Designing a minibinder against an AraC family regulator

A binder at this site had to cover greasy side chains while accommodating the charges scattered among them. The target, an AraC family transcriptional regulator from Solirubrobacterales, presented leucines and aromatic rings alongside aspartates, glutamates and arginines. All binding outcomes here were inferred from predicted structures, and nothing was measured.

Target sequence: MTDFEIRTIAARPAVVSHHATDLAGFARVVDRGFPALYDRLGELRVGPAGPPFIRYLELGDPLRVQLGVPVAAVADDDGQGADVLPGGRAAIARHVGAYDGLEAAGRALHAWVLQRGETPAGSFWESYVTDPGEEPDPARRVTEIVIPLR

Starting 64-residue binder: EKSPEEYVDIAVEKARERGYTLTDKDREQLLRFFEENGDSAYIVPLIYEDEDGNRQLMRLEIDR

In silico complex, binder last:
């Protein structure tokens, strides 16, 4: 029951951190990385402007990801990791349910993209619309999967 | 309460329920995952290559 759509989305400024890790270390990257990002938002005096995300740059060994929090604007950086989620055409799925369903939802979105004659750009991200700490029921979690298109 | 190997056995079963048979490499990586993450992780990541050659990130939710 996951809805798929293609939209033109805006590029979004974000405060990000970059990680390369094996699978055994991935949980620590997430568990430590997001609190560190929110601490950094406080240091920069900016507030979140959307749900946190993980952008998957390479699914391999190592796993290469960006953890990020969208912000309305980033004060000019001095070479730091102020970054922008890419804008443009994207395929989007809203997944409602536990995270163990995300792989199937992402595969279905990817197949749907190909069936429509579109070409994925390479990376993709997951936005964690519901906070697991505020919504403890896995069946009620909402995750948005975004596949940028060429 | 459970040993890392017992958790690996649970993960094997959950993966098979989803149509994926763990390789020996997967089992080694999972054993290390449970040894390193003990009581702090119940979402277990796996990366596999599907029939089209695309890498996928599977997540298995396991009650610790």
């Amino acid at each position: 029951m996951t809805d798929f759509e293609i939209r033109t989305i805006a590029a979004r400024p974000a405060v990000v951190s970059h990680h390369a890790t094996d699978l055994a270390g991935f949980a620590r990257v997430v568990d430590r990385g997001f609190p560190a990002l929110y601490d950094r938002l406080g240091e920069l005096r900016v507030g979140p402007a959307g749900p946190p995300f993980i952008r998957y740059l390479e699914l391999g060994d190592p796993l290469r990801v960006q953890l990020g929090v969208p912000v309305a604007a980033v004060a000019d950086d001095d070479g730091q990791g102020a970054d922008v989620l890419p804008g443009g055409r994207a395929a989007i799925a809203r997944h409602v349910g536990a995270y163990d369903g995300l792989e199937a939802a992402g595969r279905a979105l990817h197949a749907w993209v190909l069936q429509r004659g579109e070409t994925p750009a390479g990376s993709f991200w997951e936005s964690y619309v519901t906070d697991p700490g505020e919504e403890p029921d896995p069946a009620r979690r909402v995750t948005e999967i975004v596949i940028p298109l060429r | 309460e459970k040993s890392p190997e017992e958790y690996v056995d649970i993960a094997v079963e959950k993966a098979r329920e989803r149509g994926y048979t763990l390789t020996d490499k997967d089992r080694e990586q999972l054993l290390r995952f449970f040894e390193e993450n003990g009581d702090s992780a119940y979402i277990v990541p796996l990366i596999y290559e599907d029939e089209d050659g695309n890498r996928q990130l599977m997540r298995l939710e396991i009650d610790r």

Each variant carried mutations in the binder and was compared with the parent sequence, the best design up to that point.

With Gln29→Ile and Asn54→Gln, predicted affinity stayed about where it was. In the binder's second helix, Gln29 had grazed target Leu23 and Asp61, and isoleucine grazed Leu23 and Ala24 instead. Position 54 lost a faint contact with target His110. Neither mutation was kept.

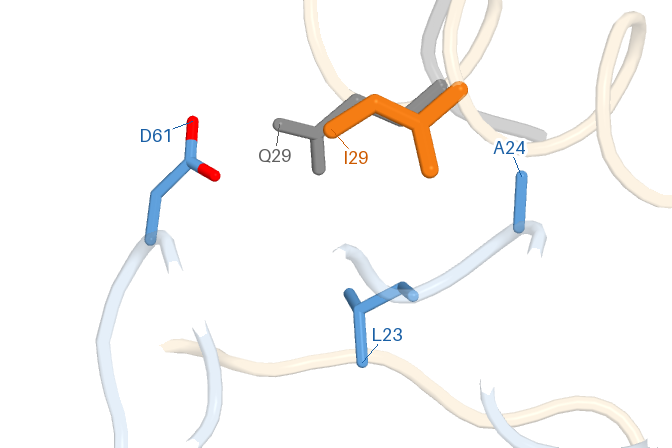
Gln29→Ile beside target Leu23, Ala24 and Asp61, with the old side chain gray, the new one orange and the target's residues blue. Here and below, any dashes link polar atoms that lie close in one sampled model; a bond that most other predictions lack is treated as absent in the text.

For Pro45→Asn, Arg55→Val and Arg59→His, predicted binding was far lower, and the complex could not be modelled reliably. All three sat in the binder's strands. Pro45 had rested against target Leu23 and Phe26, Arg55 had hydrogen-bonded to the target's Leu59 backbone, and Arg59 had bonded to target Tyr56 and Glu126. Any of these changes could have been responsible.

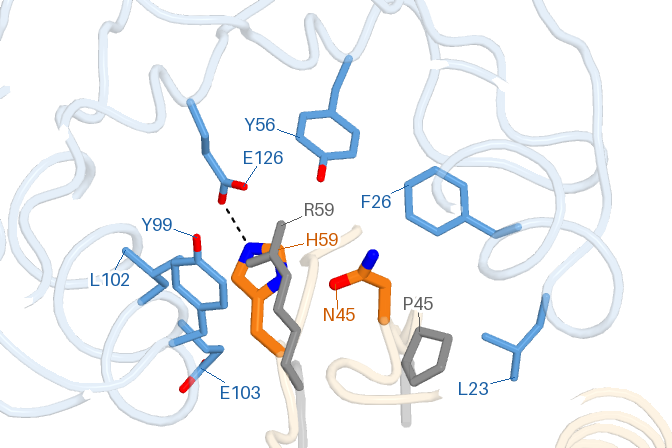
Arg59→His and Pro45→Asn near target Leu23, Phe26, Tyr56 and Glu126.

Together, Glu36→Thr, Met58→Ala and Arg59→Tyr reduced predicted binding and left the binder's placement uncertain. Met58 had only brushed target Glu103, but Glu36 and Arg59 had formed salt bridges with target Arg28 and Glu126, respectively. Neutral replacements could not supply those charges.

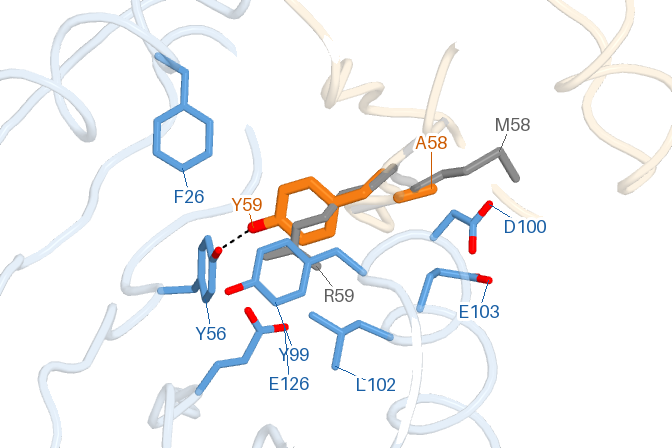
Arg59→Tyr and Met58→Ala near target Tyr56, Glu103 and Glu126.

The Glu36→Tyr and Leu46→Ile variant was predicted to outperform the parent sequence and took its place. In the binder's loop, Tyr36 traded the salt bridge to target Arg28 for a hydrogen bond and lay against Ala24, Gly25 and Arg28. Position 46 skimmed target Leu23 before and after, so the ring's broader coverage seemed the likelier cause.

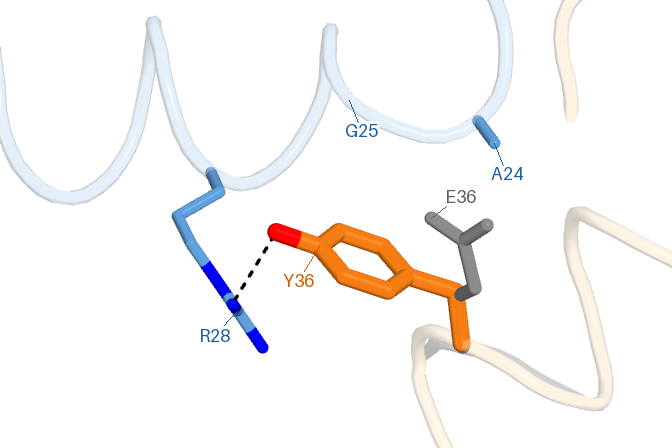
Glu36→Tyr beside target Ala24, Gly25 and Arg28.

The binder bearing Arg32→Lys and Arg55→Lys was expected to stick better than the parent sequence, and both mutations were carried forward. Position 32 exchanged a salt bridge with target Asp22 for contact with Ala24. Lys55 still leaned on target Leu59 but lacked the backbone hydrogen bond. These contacts did not explain the gain.

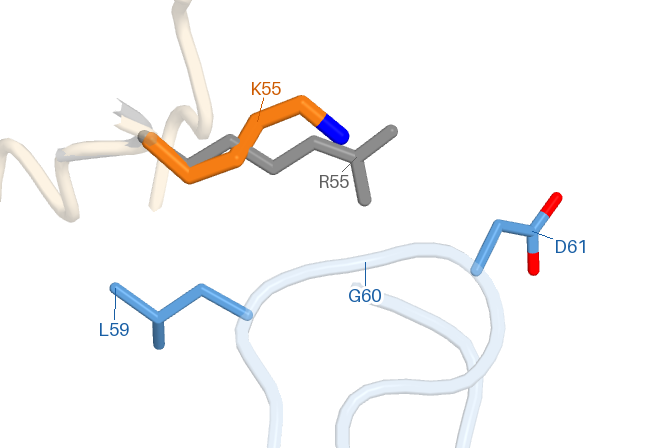
Arg55→Lys beside target Leu59, Gly60 and Asp61.

With Gln29→Val and Leu57→Val, predicted affinity fell sharply, and no dependable model emerged. Gln29 had touched target Leu23, while Leu57, in the second strand, had nestled against target Tyr56 and Leu59. Valine may have been too short to reach that hydrophobic pair.

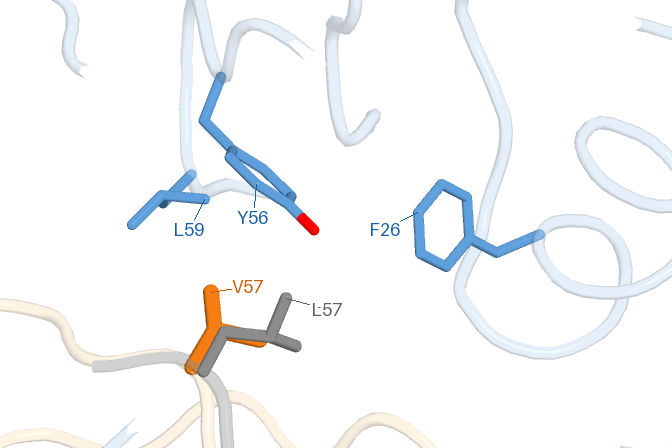
Leu57→Val near target Phe26, Tyr56 and Leu59.

For Ile43→Val and Arg59→Thr, computed binding was much lower, with no trustworthy placement. Ile43, in the first strand, had pressed against target Tyr99. Both side chains became shorter, and threonine had neither the length nor the charge to reproduce arginine's bridge to target Glu126.

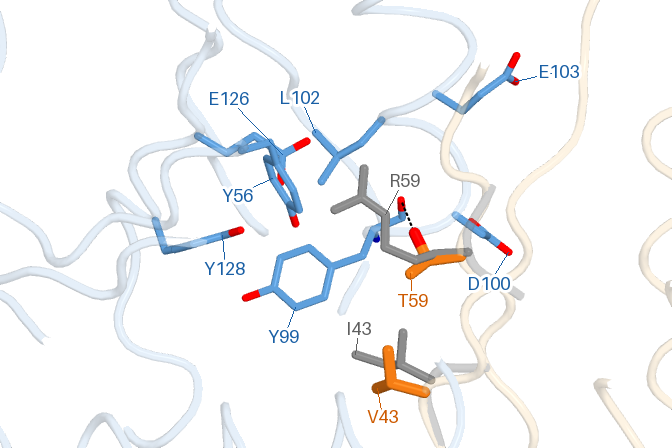
Arg59→Thr and Ile43→Val near target Tyr56, Tyr99, Leu102 and Glu126.

In this binder, Ala41→Val and Gln56→Leu greatly reduced predicted binding. Val41 made fuller contact with target Ala27 than alanine had, and Leu56 met target Arg107 as glutamine had. Elsewhere, binder Asp50 lost its salt bridge to Arg107, which may have outweighed the extra packing.

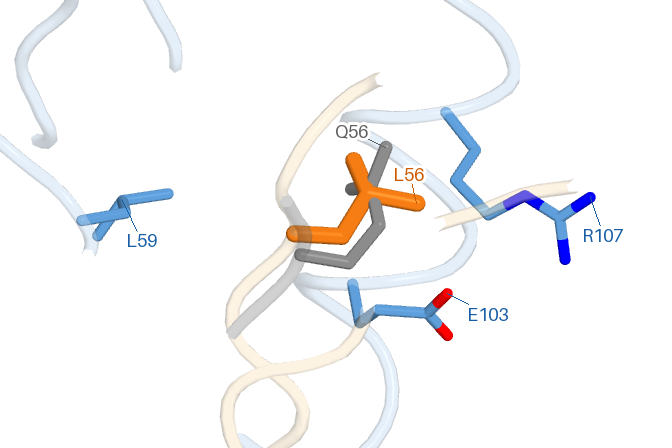
Gln56→Leu near target Leu59, Glu103 and Arg107.

The Tyr36→Glu and Arg59→Tyr variant was predicted to underperform the parent sequence by a wide margin, and its position on the target was unresolved. It gave up both the ring lying against target Arg28 and the positive charge paired with target Glu126, so the two effects could not be separated.

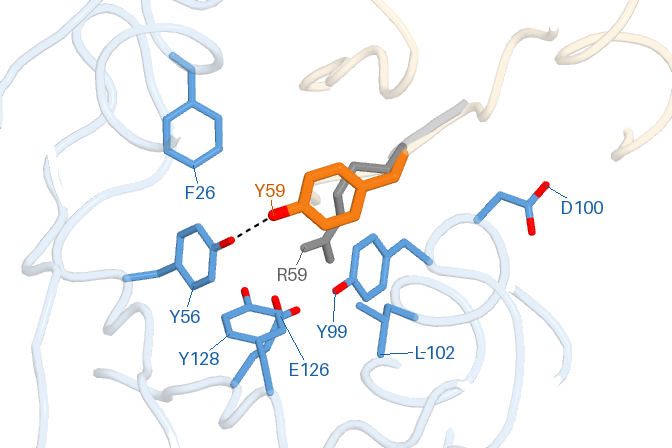
Arg59→Tyr near target Tyr56, Leu102 and Glu126.

The binder bearing Arg18→Leu, Ala41→Ser and Glu61→Gly was expected to stick better and became the parent sequence. It shifted on the target. Position 18, in the first helix, moved from target Asp100 to Glu103 and Arg107, and position 41 from target Ala27 to Tyr99. Gly61 gave up a hydrogen bond to target Tyr99 and a salt bridge with Arg141, but also removed a negative charge close to Asp100. That relief may have helped, as may a new bridge between binder Lys25 and target Asp61.

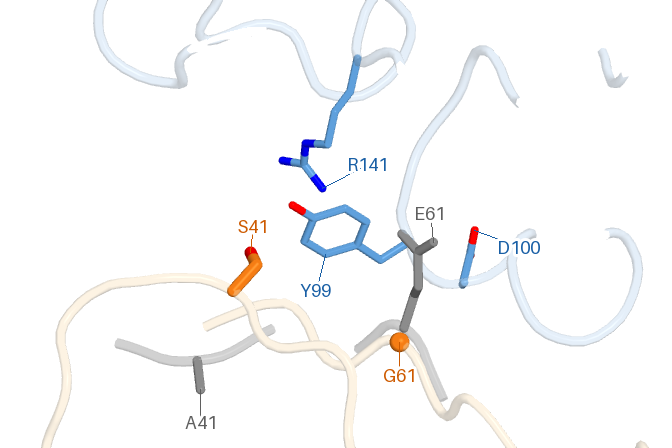
Glu61→Gly and Ala41→Ser near target Tyr99, Asp100 and Arg141, with the old binder laid onto the new pose.

With Leu18→Phe and Tyr42→Arg, predicted affinity rose, and both were kept. Phe18 spread across target Glu103, Ala104 and Arg107, plausibly because a flat ring suited the carbon-rich stems of the charged residues. Arg42 lay against target Tyr99, whereas tyrosine had met Ala27. Nearby, binder Ser40 gained contacts with target Ala27 and Val30, and binder Asp39 a backbone hydrogen bond with target Asp31.

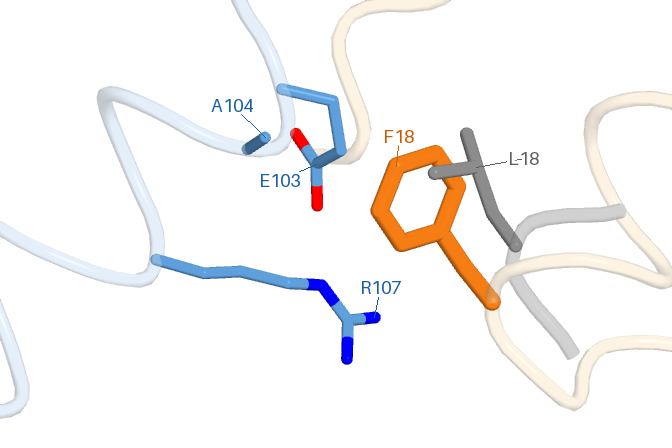
Leu18→Phe beside target Glu103, Ala104 and Arg107.

For Phe18→Glu and Pro45→Ile, predicted binding was far lower, and the model was unreliable. Glutamate would have brought a like charge toward target Glu103. Isoleucine, though hydrophobic, may have fitted poorly where the compact proline ring had sat among target Leu23, Phe26 and Leu63.

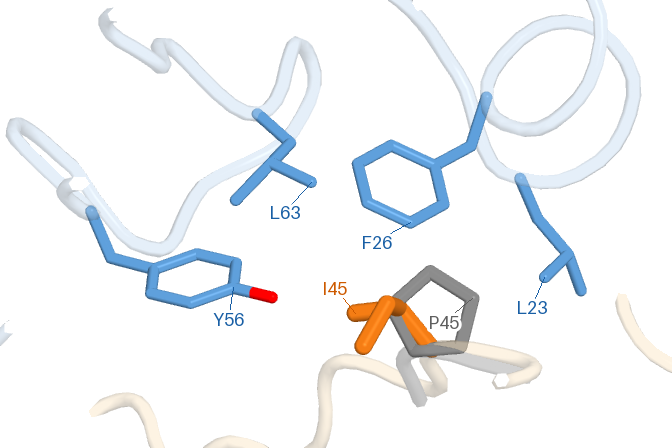
Pro45→Ile near target Leu23, Phe26, Tyr56 and Leu63.

In combination, Tyr36→Phe, Ser41→Asn and Ile47→Pro reduced predicted binding. Phe36 still covered target Ala27, Arg28 and Asp31 but lacked the hydroxyl to bond with Asp31. Position 41 remained marginal, and position 47 moved from target Leu59 to Gly60 and Leu63. Binder Ser40 also lost a bond to Asp31, suggesting that a weaker hold there contributed.

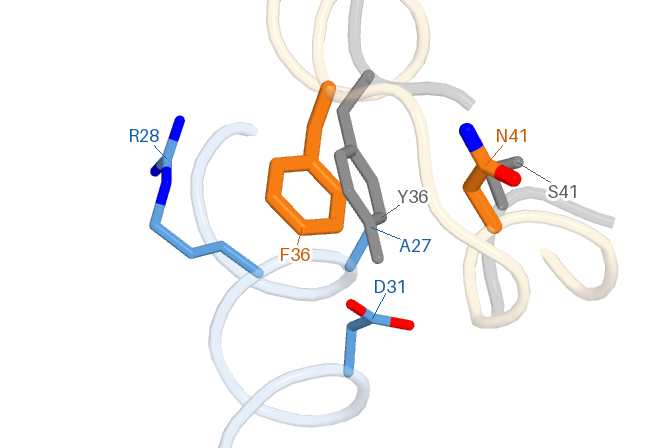
Tyr36→Phe and Ser41→Asn beside target Ala27, Arg28 and Asp31.

The Lys25→Arg and Met58→Arg variant was predicted to bind far less well than the parent sequence. Arg25 preserved the bridge to target Asp61. Arg58 added a bridge to target Glu103, which methionine had simply touched, but brought its charge close to target Arg107. That repulsion, and the loss of contacts from binder Asp39 and Ser40, may have outweighed the new pairing.

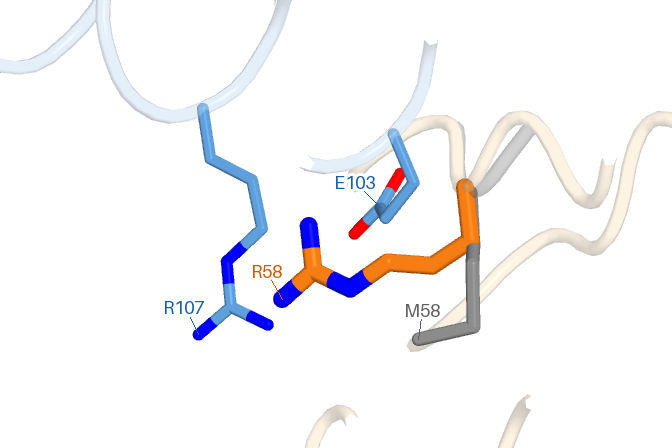
Met58→Arg beside target Glu103 and Arg107.

The binder bearing Phe18→Tyr and Asp39→Tyr was expected to stick about as well as the parent sequence, which was retained. Tyr18 kept target Glu103 and Arg107 but lost Ala104. Tyr39 added hydrogen bonds to target Tyr99 and Arg141 and touched Pro132, yet these extra contacts brought no net gain.

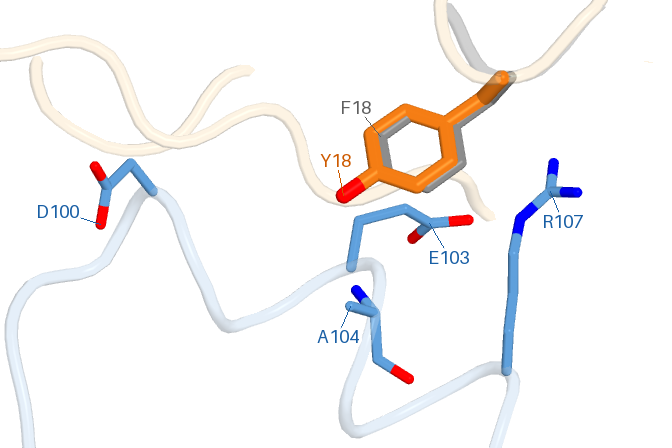
Phe18→Tyr near target Asp100, Glu103, Ala104 and Arg107.

With Phe33→Trp and Gln56→Pro, predicted affinity dropped steeply, and the complex was poorly defined. Phe33, in the second helix, had fitted against target Leu23 and Ala27, where tryptophan may have been too bulky. Gln56 had only grazed target Leu59, but proline could have disrupted the strand's backbone hydrogen bonding.

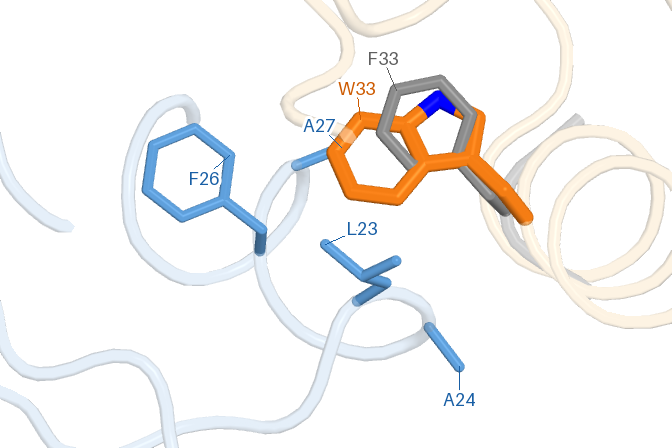
Phe33→Trp near target Leu23, Ala24, Phe26 and Ala27.

For Ile46→Val, Ile47→Thr and Arg59→Tyr, computed binding was much lower, without a credible placement. Ile46 had been peripheral, but Ile47 had covered target Leu59, a poorer partner for polar threonine. Arg59 had by now bridged both target Glu103 and Glu126, which neutral tyrosine could not do.

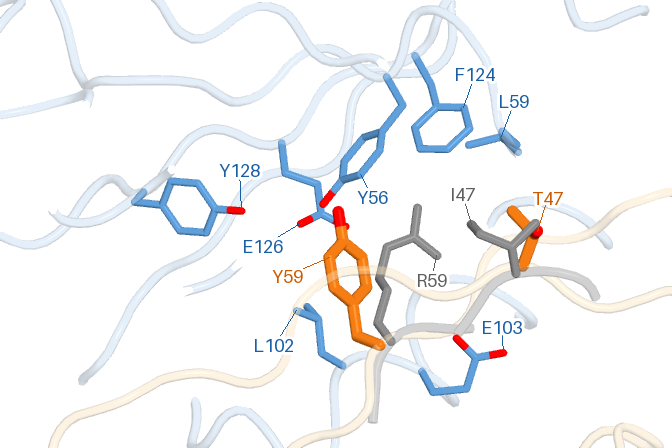
Arg59→Tyr and Ile47→Thr near target Leu59, Glu103 and Glu126, with the variant laid onto the earlier design's pose.

In this binder, Tyr36→Val and Ser40→Asp severely reduced predicted binding and left the arrangement in doubt. Both original side chains had hydrogen-bonded to target Asp31. Valine offered neither ring nor hydroxyl, and aspartate would probably have repelled that acid.

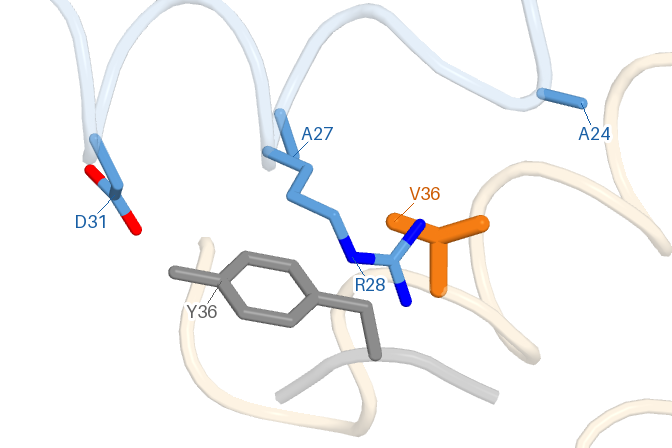
Tyr36→Val near target Ala27, Arg28 and Asp31, with the variant laid onto the earlier design's pose.

The best design overall was the parent sequence that emerged from Leu18→Phe and Tyr42→Arg. It was predicted to bind far better than the starting binder, with a confidently modelled interface.

Final binder: EKSPEEYVDIAVEKAREFGYTLTDKDREQLLKFFEYNGDSSRIVPIIYEDEDGNKQLMRLGIDR

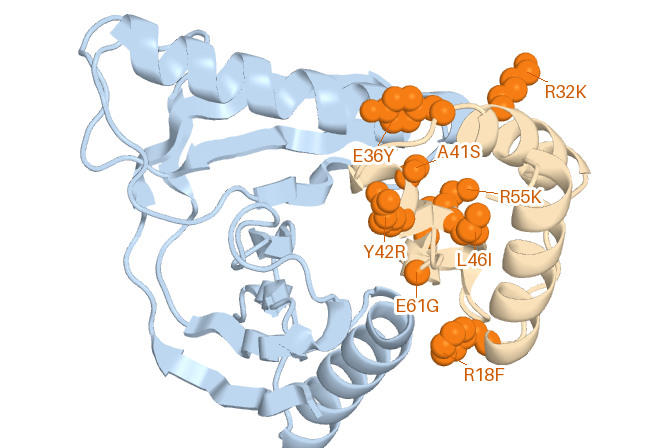
The final complex, with the target pale blue, the binder pale orange and side chains that differ from the start as orange spheres.

Because mutations always came in groups, the lessons about single positions were inferences. The predictions favored a closely fitted hydrophobic center: binder Phe33 and Pro45 on target Leu23, binder Ile47 and Leu57 on target Leu59, and binder Ile43 on target Tyr99. They also favored arginine at binder position 59, reaching target Glu103 and Glu126, since every variant that replaced it was predicted to bind worse.

Around that center, the models favored an aromatic ring at binder position 18 over target Glu103 and Arg107, and hydroxyls from binder Tyr36 and Ser40 for target Asp31. A positive charge at position 25 and a small residue at 41 also appeared to suit the site. The predictions argued against resizing the central hydrophobic side chains, introducing new prolines into the strands, and placing acids beside target Asp31, Asp100 or Glu103, or a positive charge at binder position 58 beside target Arg107.